Designing a minibinder for a Fulvivirga DUF922 protein

The target is a DUF922 domain-containing protein from Fulvivirga. Its site combines a strand whose backbone is open to hydrogen bonding, a neighboring helix, and a hydrophobic patch bordered by lysines.

Target sequence: MAQTDSQKYIEWTPSYQLNWNDFAGQPGAGAIGDAGTAVAIKAKPYIEKSKIHYIVHALFDKHKSWYRDKSPSLLAHEQLHFDLAELYARKARKKIIEIALTGETDLKVYNQAVQKILNESNMIDRQYDAETLHGSITKKQQEWKERVDKELIALQSYTDQRVDLK

Starting binder, 74 residues: NDEELTELAKEALELLKAKKAELKREGEDLRVVDLMMGFVRYRLEYGPSDPDKENSVQGLNENNVEAIEEFVKQ

In silico complex, binder last:
């Protein structure tokens, strides 16, 4: 995991599923529910050998993620928070490519467009918990799972976290 | 350390300006140097990024400056 603190973070990959041992934190004061998942999407431009690229990671924060109860259905609910982070990372990677194809060289244009997508992920994450009542409404949980899986497949061309600008 | 990176970014910008003038004289493609200048200018205009902010775009670091310095030497 290039330039990611692996003691704190797990990078999303197609082959890795979270387990409860990854939830190494404690619930904060007033935390609601039986588990909480802290995710982060980090977009970082890099310069390497006369090339500029972005790396866009979807990250699970082990130290800020916690549980009070351990059940497979609850774990699946928390996993989907992580899958949503990857979905929005793929949307950001797609947006970077779209802007690059216009020939844009002003990094403000890239960074503002990407940050807008990352801000939207916060809203979608809250909507997911509200609609599923933190995973307790099985039908809503299933609907969200099917939607996210479908959207991830639709964006599978953007699975590679590295996005070249030229 | 942010103050040091700011001074490094200012120096990198001047190196990139000189490199751009060279590339322009040679009729070379300016897109890469323009992107690098944009990266440096963004850091100078908006300041350091917060490494602890979730769901964020992160900015210029010392490794990026070193890469720019190597680029301009070509």
């Amino acid at each position: 995991m290039a330039q990611t603190d692996s003691q704190k973070y797990i990078e999303w990959t197609p082959s890795y599923q979270l387990n409860w041992n990854d939830f190494a934190g404690q619930p904060g004061a007033g935390a609601i529910g039986d588990a909480g998942t802290a995710v982060a999407i980090k977009a970082k431009p890099y310069i390497e050998k006369s090339k500029i690229h972005y790396i866009v990671h979807a990250l699970f924060d082990k130290h800020k993620s916690w549980y009070r109860d351990k059940s497979p259905s609850l774990l699946a609910h928390e996993q989907l928070h992580f899958d949503l982070a990857e979905l929005y990372a793929r949307k950001a990677r797609k947006k970077i490519i779209e802007i690059a194809l216009t020939g844009e060289t002003d990094l403000k244009v890239y960074n503002q467009a990407v940050q807008k997508i990352l801000n939207e992920s916060n809203m979608i994450d809250r909507q997911y918990d509200a609609e599923t009542l933190h995973g307790s409404i099985t039908k809503k949980q299933q609907e969200w799972k099917e939607r996210v899986d479908k959207e991830l497949i639709a964006l599978q061309s953007y699975t590679d976290q590295r996005v070249d600008l030229k | 350390n942010d103050e040091e990176l700011t001074e490094l970014a200012k120096e990198a910008l001047e190196l990139l300006k000189a490199k751009k003038a060279e590339l322009k004289r040679e009729g070379e493609d300016l897109r890469v140097v323009d992107l690098m200048m944009g990266f440096v200018r963004y850091r100078l205009e908006y300041g350091p990024s917060d490494p602890d902010k979730e769901n964020s775009v992160q900015g210029l670091n010392e490794n990026n400056v070193e890469a720019i310095e190597e680029f301009v030497k070509q």

Everything said here about structures and binding outcomes comes from computational prediction, not measurement.

At the start, the binder's second helix lies across target P45, I47, I52 and L107. The loop that follows pairs with the target strand at I41 and A43, and the third helix meets target I47 and S50. Each round modifies the parent, meaning the best design so far.

In round 1, N55I, within the binding loop, is predicted to strongly disfavor binding. The asparagine hydrogen bonds with target I41, Q115 and N122, whereas isoleucine merely rests against target Q115 and L118. Even the backbone pairing goes, suggesting that the polar side chain helps hold the loop against the strand.

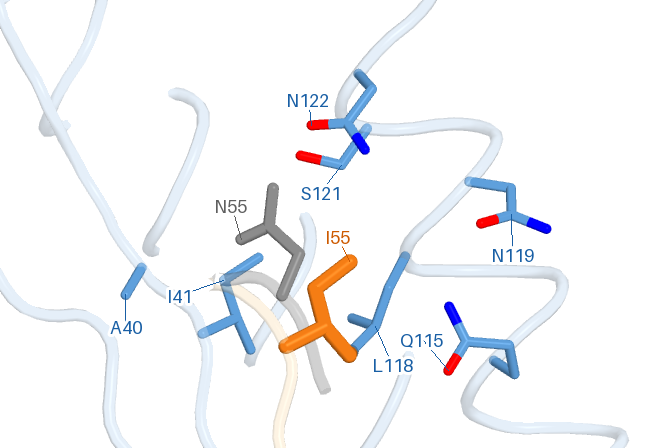
N55I near target I41, Q115, L118 and N122, with the old side chain gray, the new one orange and target residues blue. Here and below, any dashes link polar atoms that lie close in one sampled model; the text counts only contacts that most of the models share.

Round 2 tries F39L in the second helix, which in silico should raise affinity. Phenylalanine touches target P45, I47 and L107; leucine keeps only P45, while binder V57 gains target A43 and binder N64 bonds to the backbone of target P45. A smaller hydrophobic residue may let the surrounding interface settle. This design becomes the parent.

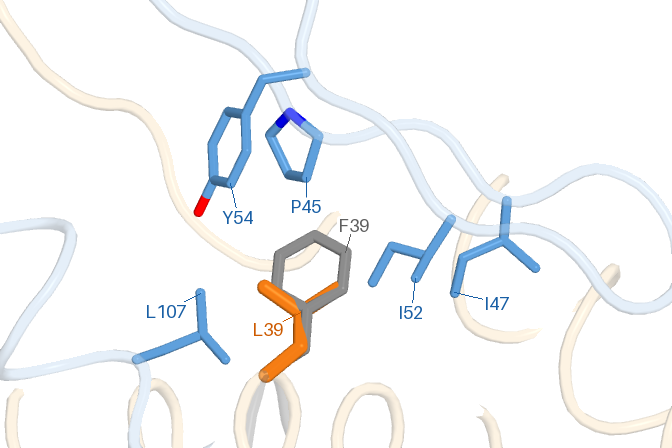
F39L among target P45, I47 and L107.

In round 3, the third-helix substitution A67V greatly weakens predicted binding. Either residue touches target I47, but the newly gained contacts of binder V57 and N64 disappear. The branched valine may need more room than this spot offers.

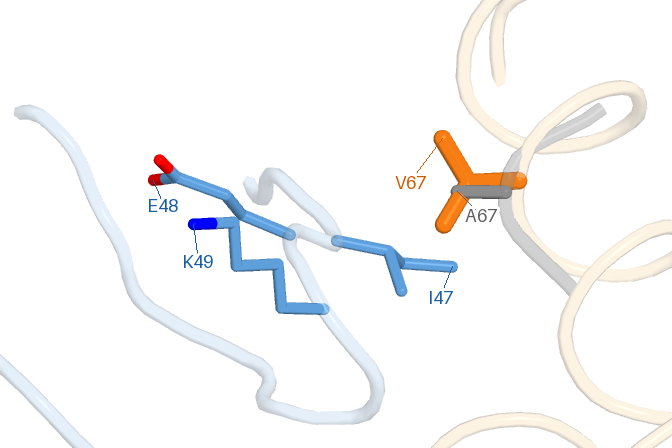
A67V beside target I47, E48 and K49.

Under Y46W+N64W, in round 4, computed affinity moves sharply downward. Binder Y46, in the second helix, had leaned on target K108, and binder N64, in the third, had bonded to target P45. Neither tryptophan finds a lasting partner despite its size, and their separate costs are unknown.

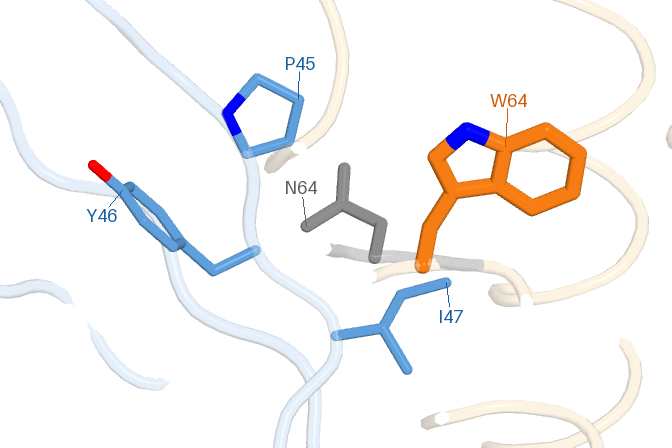
N64W near target P45, Y46 and I47.

Predicted affinity following N63L, in round 5, turns out much lower. This third-helix position makes no stable contact with the target as either residue. Binder R31, V32 and V57 lose contacts elsewhere, but nothing local explains the result.

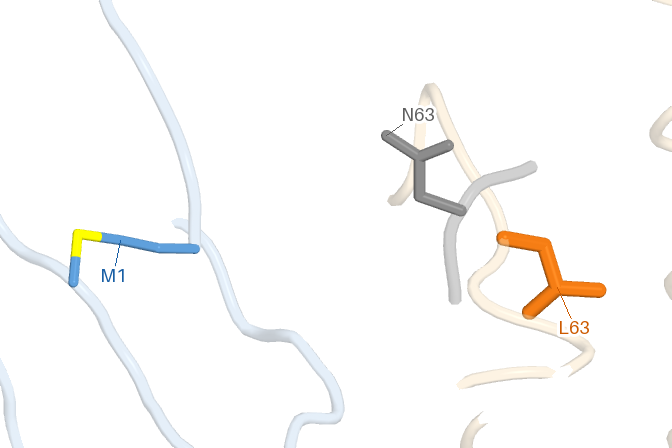
N63L shown with target M1.

For round 6, our model estimates that L39G greatly diminishes binding. Leucine sits against target P45, while the glycine variant cannot be placed reliably on the target. Glycine removes the hydrophobic side chain and tends to destabilize helices, and either effect could matter.

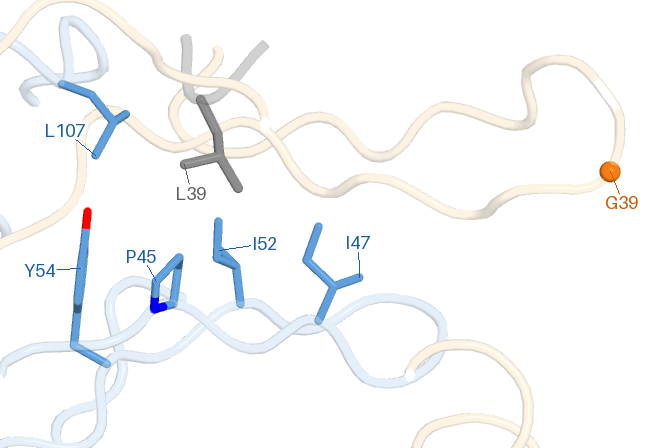
L39G laid onto the parent's pose, near target P45, I47 and L107.

In round 7, V57L+F71Q, within the binding region, is predicted to heavily disfavor binding. The loop valine fits against target A43, N111, V114 and Q115, with a backbone hydrogen bond to Q115. Leucine keeps N111 but trades the rest for target Y54 and Y110. In the third helix, residue 71 shifts from target S50 to K49. The longer leucine may not fit the valine's niche, though either substitution could be responsible.

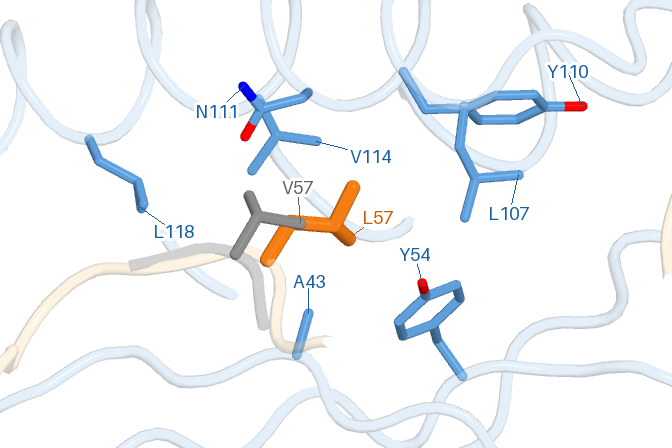
V57L among target A43, Y54, Y110, N111 and V114.

Round 8 tries S56K, which in silico should lower affinity considerably. This loop residue's backbone still pairs with target I41 and A43, while binder R31 and V32 lose distant contacts. A positive charge near target K42 may be unwelcome, although the contacts do not establish this.

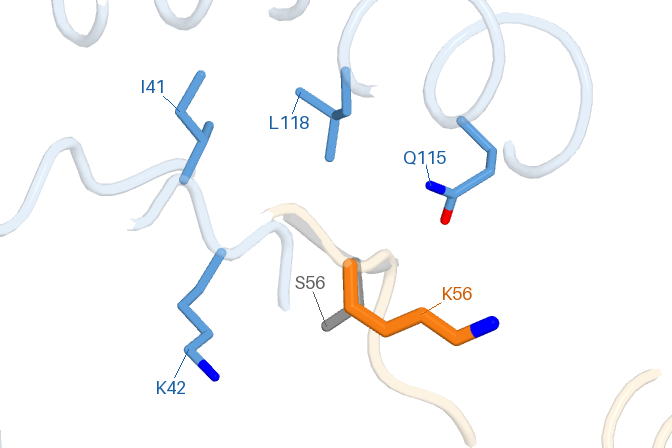
S56K near target I41, K42, Q115 and L118.

In round 9, the second-helix substitution L35Y markedly weakens modelled binding. Tyrosine touches target I52, T105 and L165 just as leucine does, but binder R31 lets go of target A100, G103 and L165. The larger, more polar ring perhaps displaces this end of the helix.

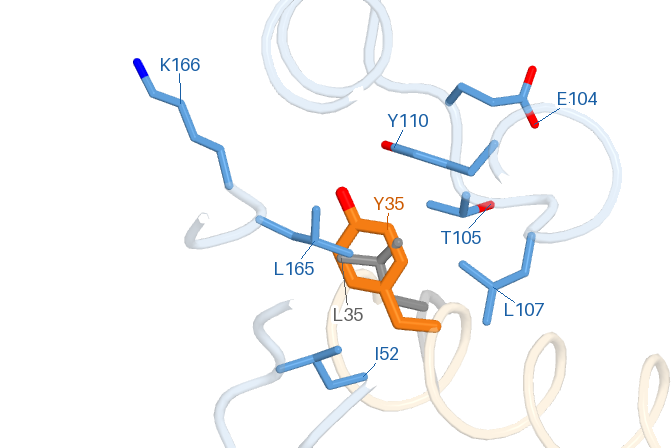
L35Y among target I52, T105 and L165.

Under Q58E+G59E, in round 10, predicted affinity moves far downward. In the loop, binder E58 keeps the backbone pairing with target A43 and adds a salt bridge to target K42, while residue 59 still only grazes target P45. The new bridge is evidently not enough. Losing glycine's flexibility or placing like charges side by side may cost more, but the substitutions are not tested separately.

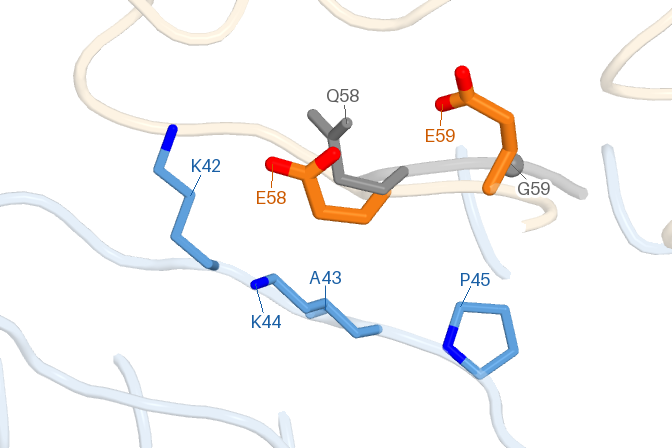
Q58E+G59E along target K42, A43, K44 and P45.

Computed affinity following I68F, in round 11, turns out much lower. Both side chains reach target I47 from the third helix, so the ring adds bulk without a new partner. Binder R31 again loses contacts, possibly because the binder shifts to accommodate it.

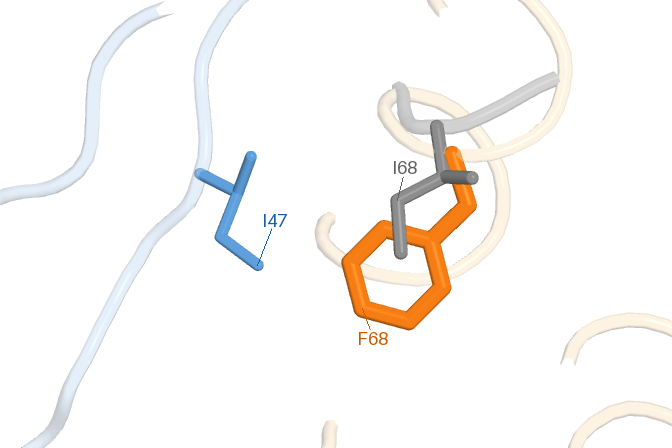
I68F beside target I47.

For round 12, our model estimates that Y42K leaves binding about the same. The second-helix tyrosine lies against target L107, K108 and N111, whereas lysine only brushes N111. That packing seems dispensable, or is offset as binder L35 reaches target Y110 and binder L39 reaches target L107. The substitution is not kept.

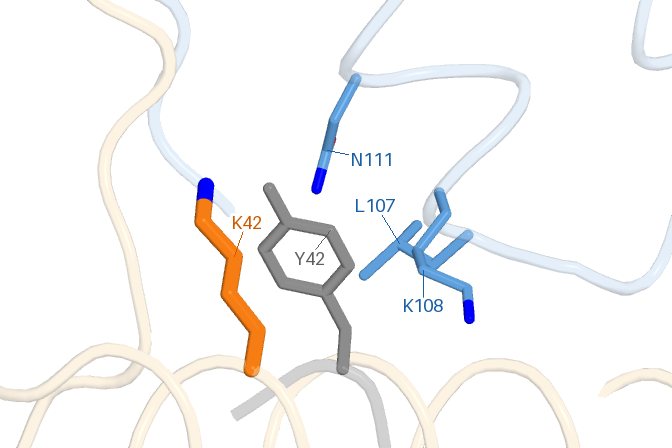
Y42K near target L107, K108 and N111.

In round 13, P51A, within the binding loop, is predicted to disfavor binding. The backbone hydrogen bond to target K42 survives, so the contacts offer no explanation. Proline restricts backbone motion and may help shape the loop before it binds.

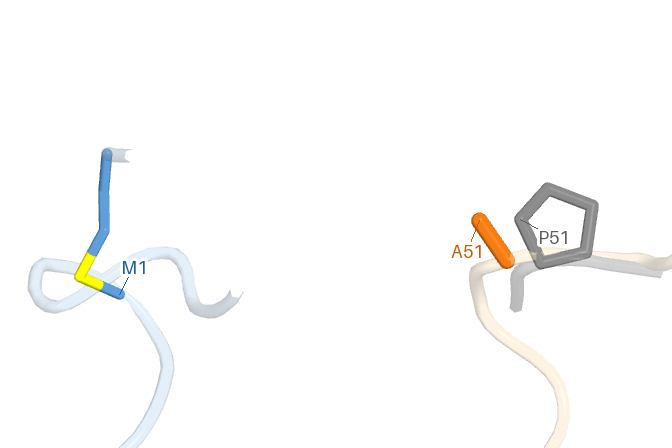
P51A shown with target M1.

Round 14 tries L39I+E54A, which in silico should lower affinity. Isoleucine extends the contact at target P45 to I47, I52 and L107. In the loop, alanine stays on target A40 and gains a backbone bond to target K42, but gives up the salt bridge with target K64. Broader hydrophobic contact does not ensure improvement, though the loss cannot be assigned to either substitution.

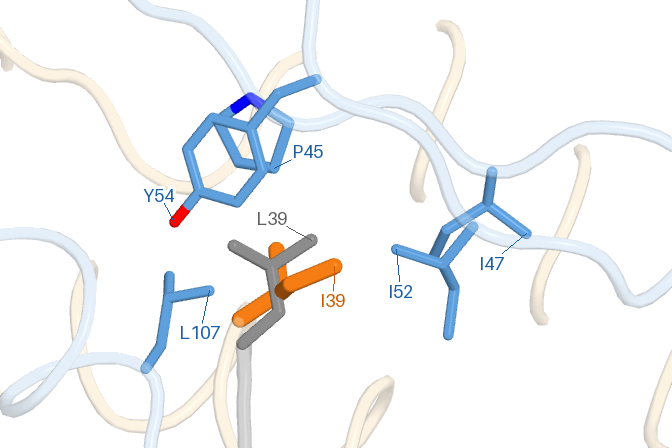
L39I among target P45, I47, I52 and L107.

In round 15, the loop and third-helix pair E54P+N64D strengthens predicted binding. Proline stays against target A40 without the salt bridge to target K64, and may stiffen the loop. Aspartate exchanges the bond to target P45 for a salt bridge with target K44, packing against target Y46 and a hydrogen bond to the backbone of target I47. A short acidic side chain plausibly suits a spot offering both a lysine and a backbone amide, but the credit belongs to the pair. Both substitutions join F39L in the new parent.

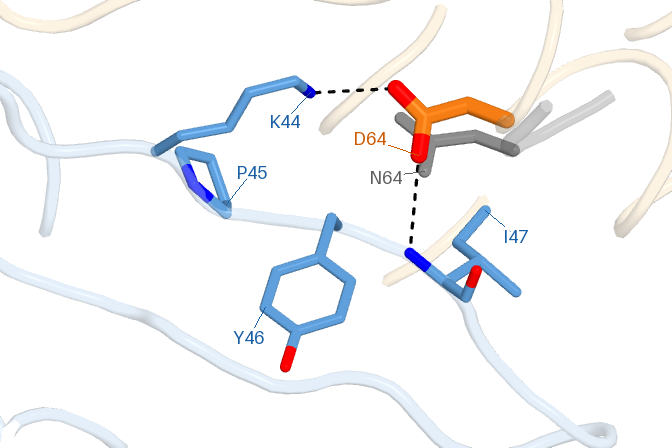
N64D beside target K44, P45, Y46 and I47.

Under S56T+L60V, in round 16, modelled affinity moves downward. Threonine preserves the pairing with target I41 and A43, and residue 60 still only skims target K44, so the contacts reveal little. Both new side chains branch close to the backbone, which might strain the loop.

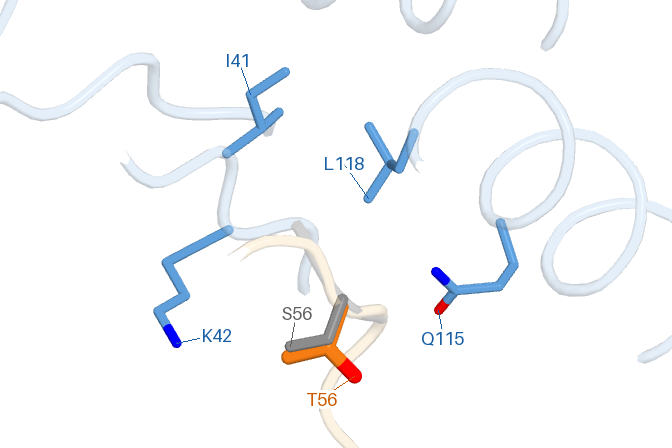
S56T near target I41, K42, Q115 and L118.

Predicted affinity following R31K+E45H, in round 17, turns out essentially unchanged. In the second helix, lysine takes over arginine's contacts with target T105 and K166, while histidine drops the salt bridge to target K108. That bridge appears to contribute little, unless the substitutions offset each other. The parent stays.

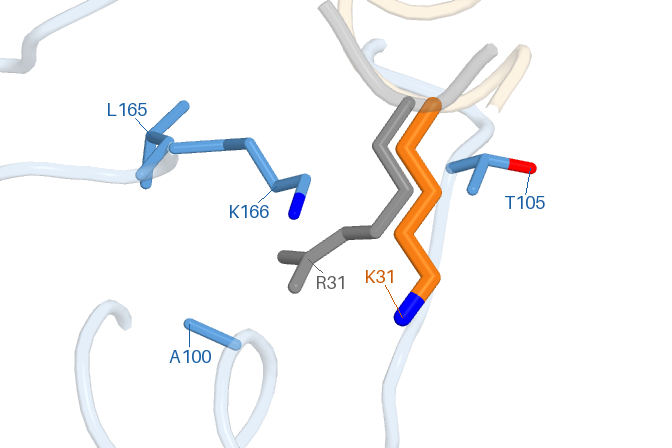
R31K near target A100, T105, L165 and K166.

For round 18, our model estimates that Y46E makes little difference to binding. The binder's tyrosine rests on target K108 and hydrogen bonds to target Q112. Glutamate holds neither, despite a charge complementary to the lysine, so this end of the second helix seems tolerant. The substitution is not carried forward.

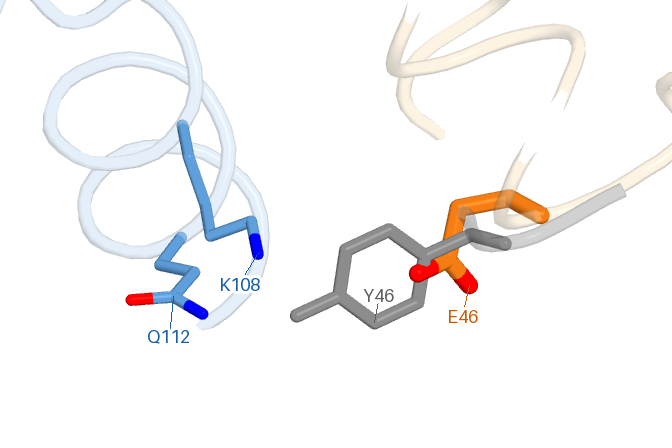
Y46E near target K108 and Q112.

The best design overall comes from round 15. It carries F39L+E54P+N64D and is predicted to bind far better than the start, with a confidently modelled interface.

Final binder: NDEELTELAKEALELLKAKKAELKREGEDLRVVDLMMGLVRYRLEYGPSDPDKPNSVQGLNENDVEAIEEFVKQ

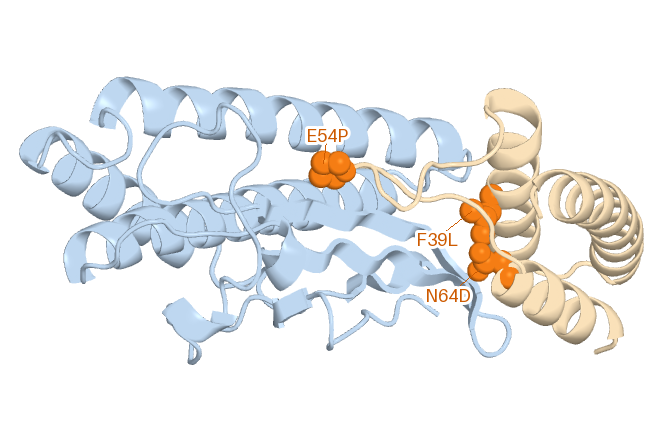
The whole final complex, with the target pale blue, the binder pale orange and the side chains changed by F39L+E54P+N64D as orange spheres.

The predictions favor a binder whose loop, at positions 55 to 58, pairs with the target strand at I41 and A43. Asparagine at binder position 55 links that strand to the target helix, and serine at 56, valine at 57, glutamine at 58 and glycine at 59 are best retained, although the last three change only in paired substitutions. Proline is favored at binder position 51, as is proline at 54 together with an aspartate at 64 facing target K44.

Against the hydrophobic patch around target P45, I47 and I52, the predictions favor modest aliphatic side chains on the binder: leucine at 35 and 39, alanine at 67 and isoleucine at 68. Binder positions 42, 45 and 46, near target K108, appear more forgiving. The changes to avoid are extra bulk against the patch, glycine at binder position 39, isoleucine at 55, lysine at 56 and, for reasons the contacts leave open, leucine at 63.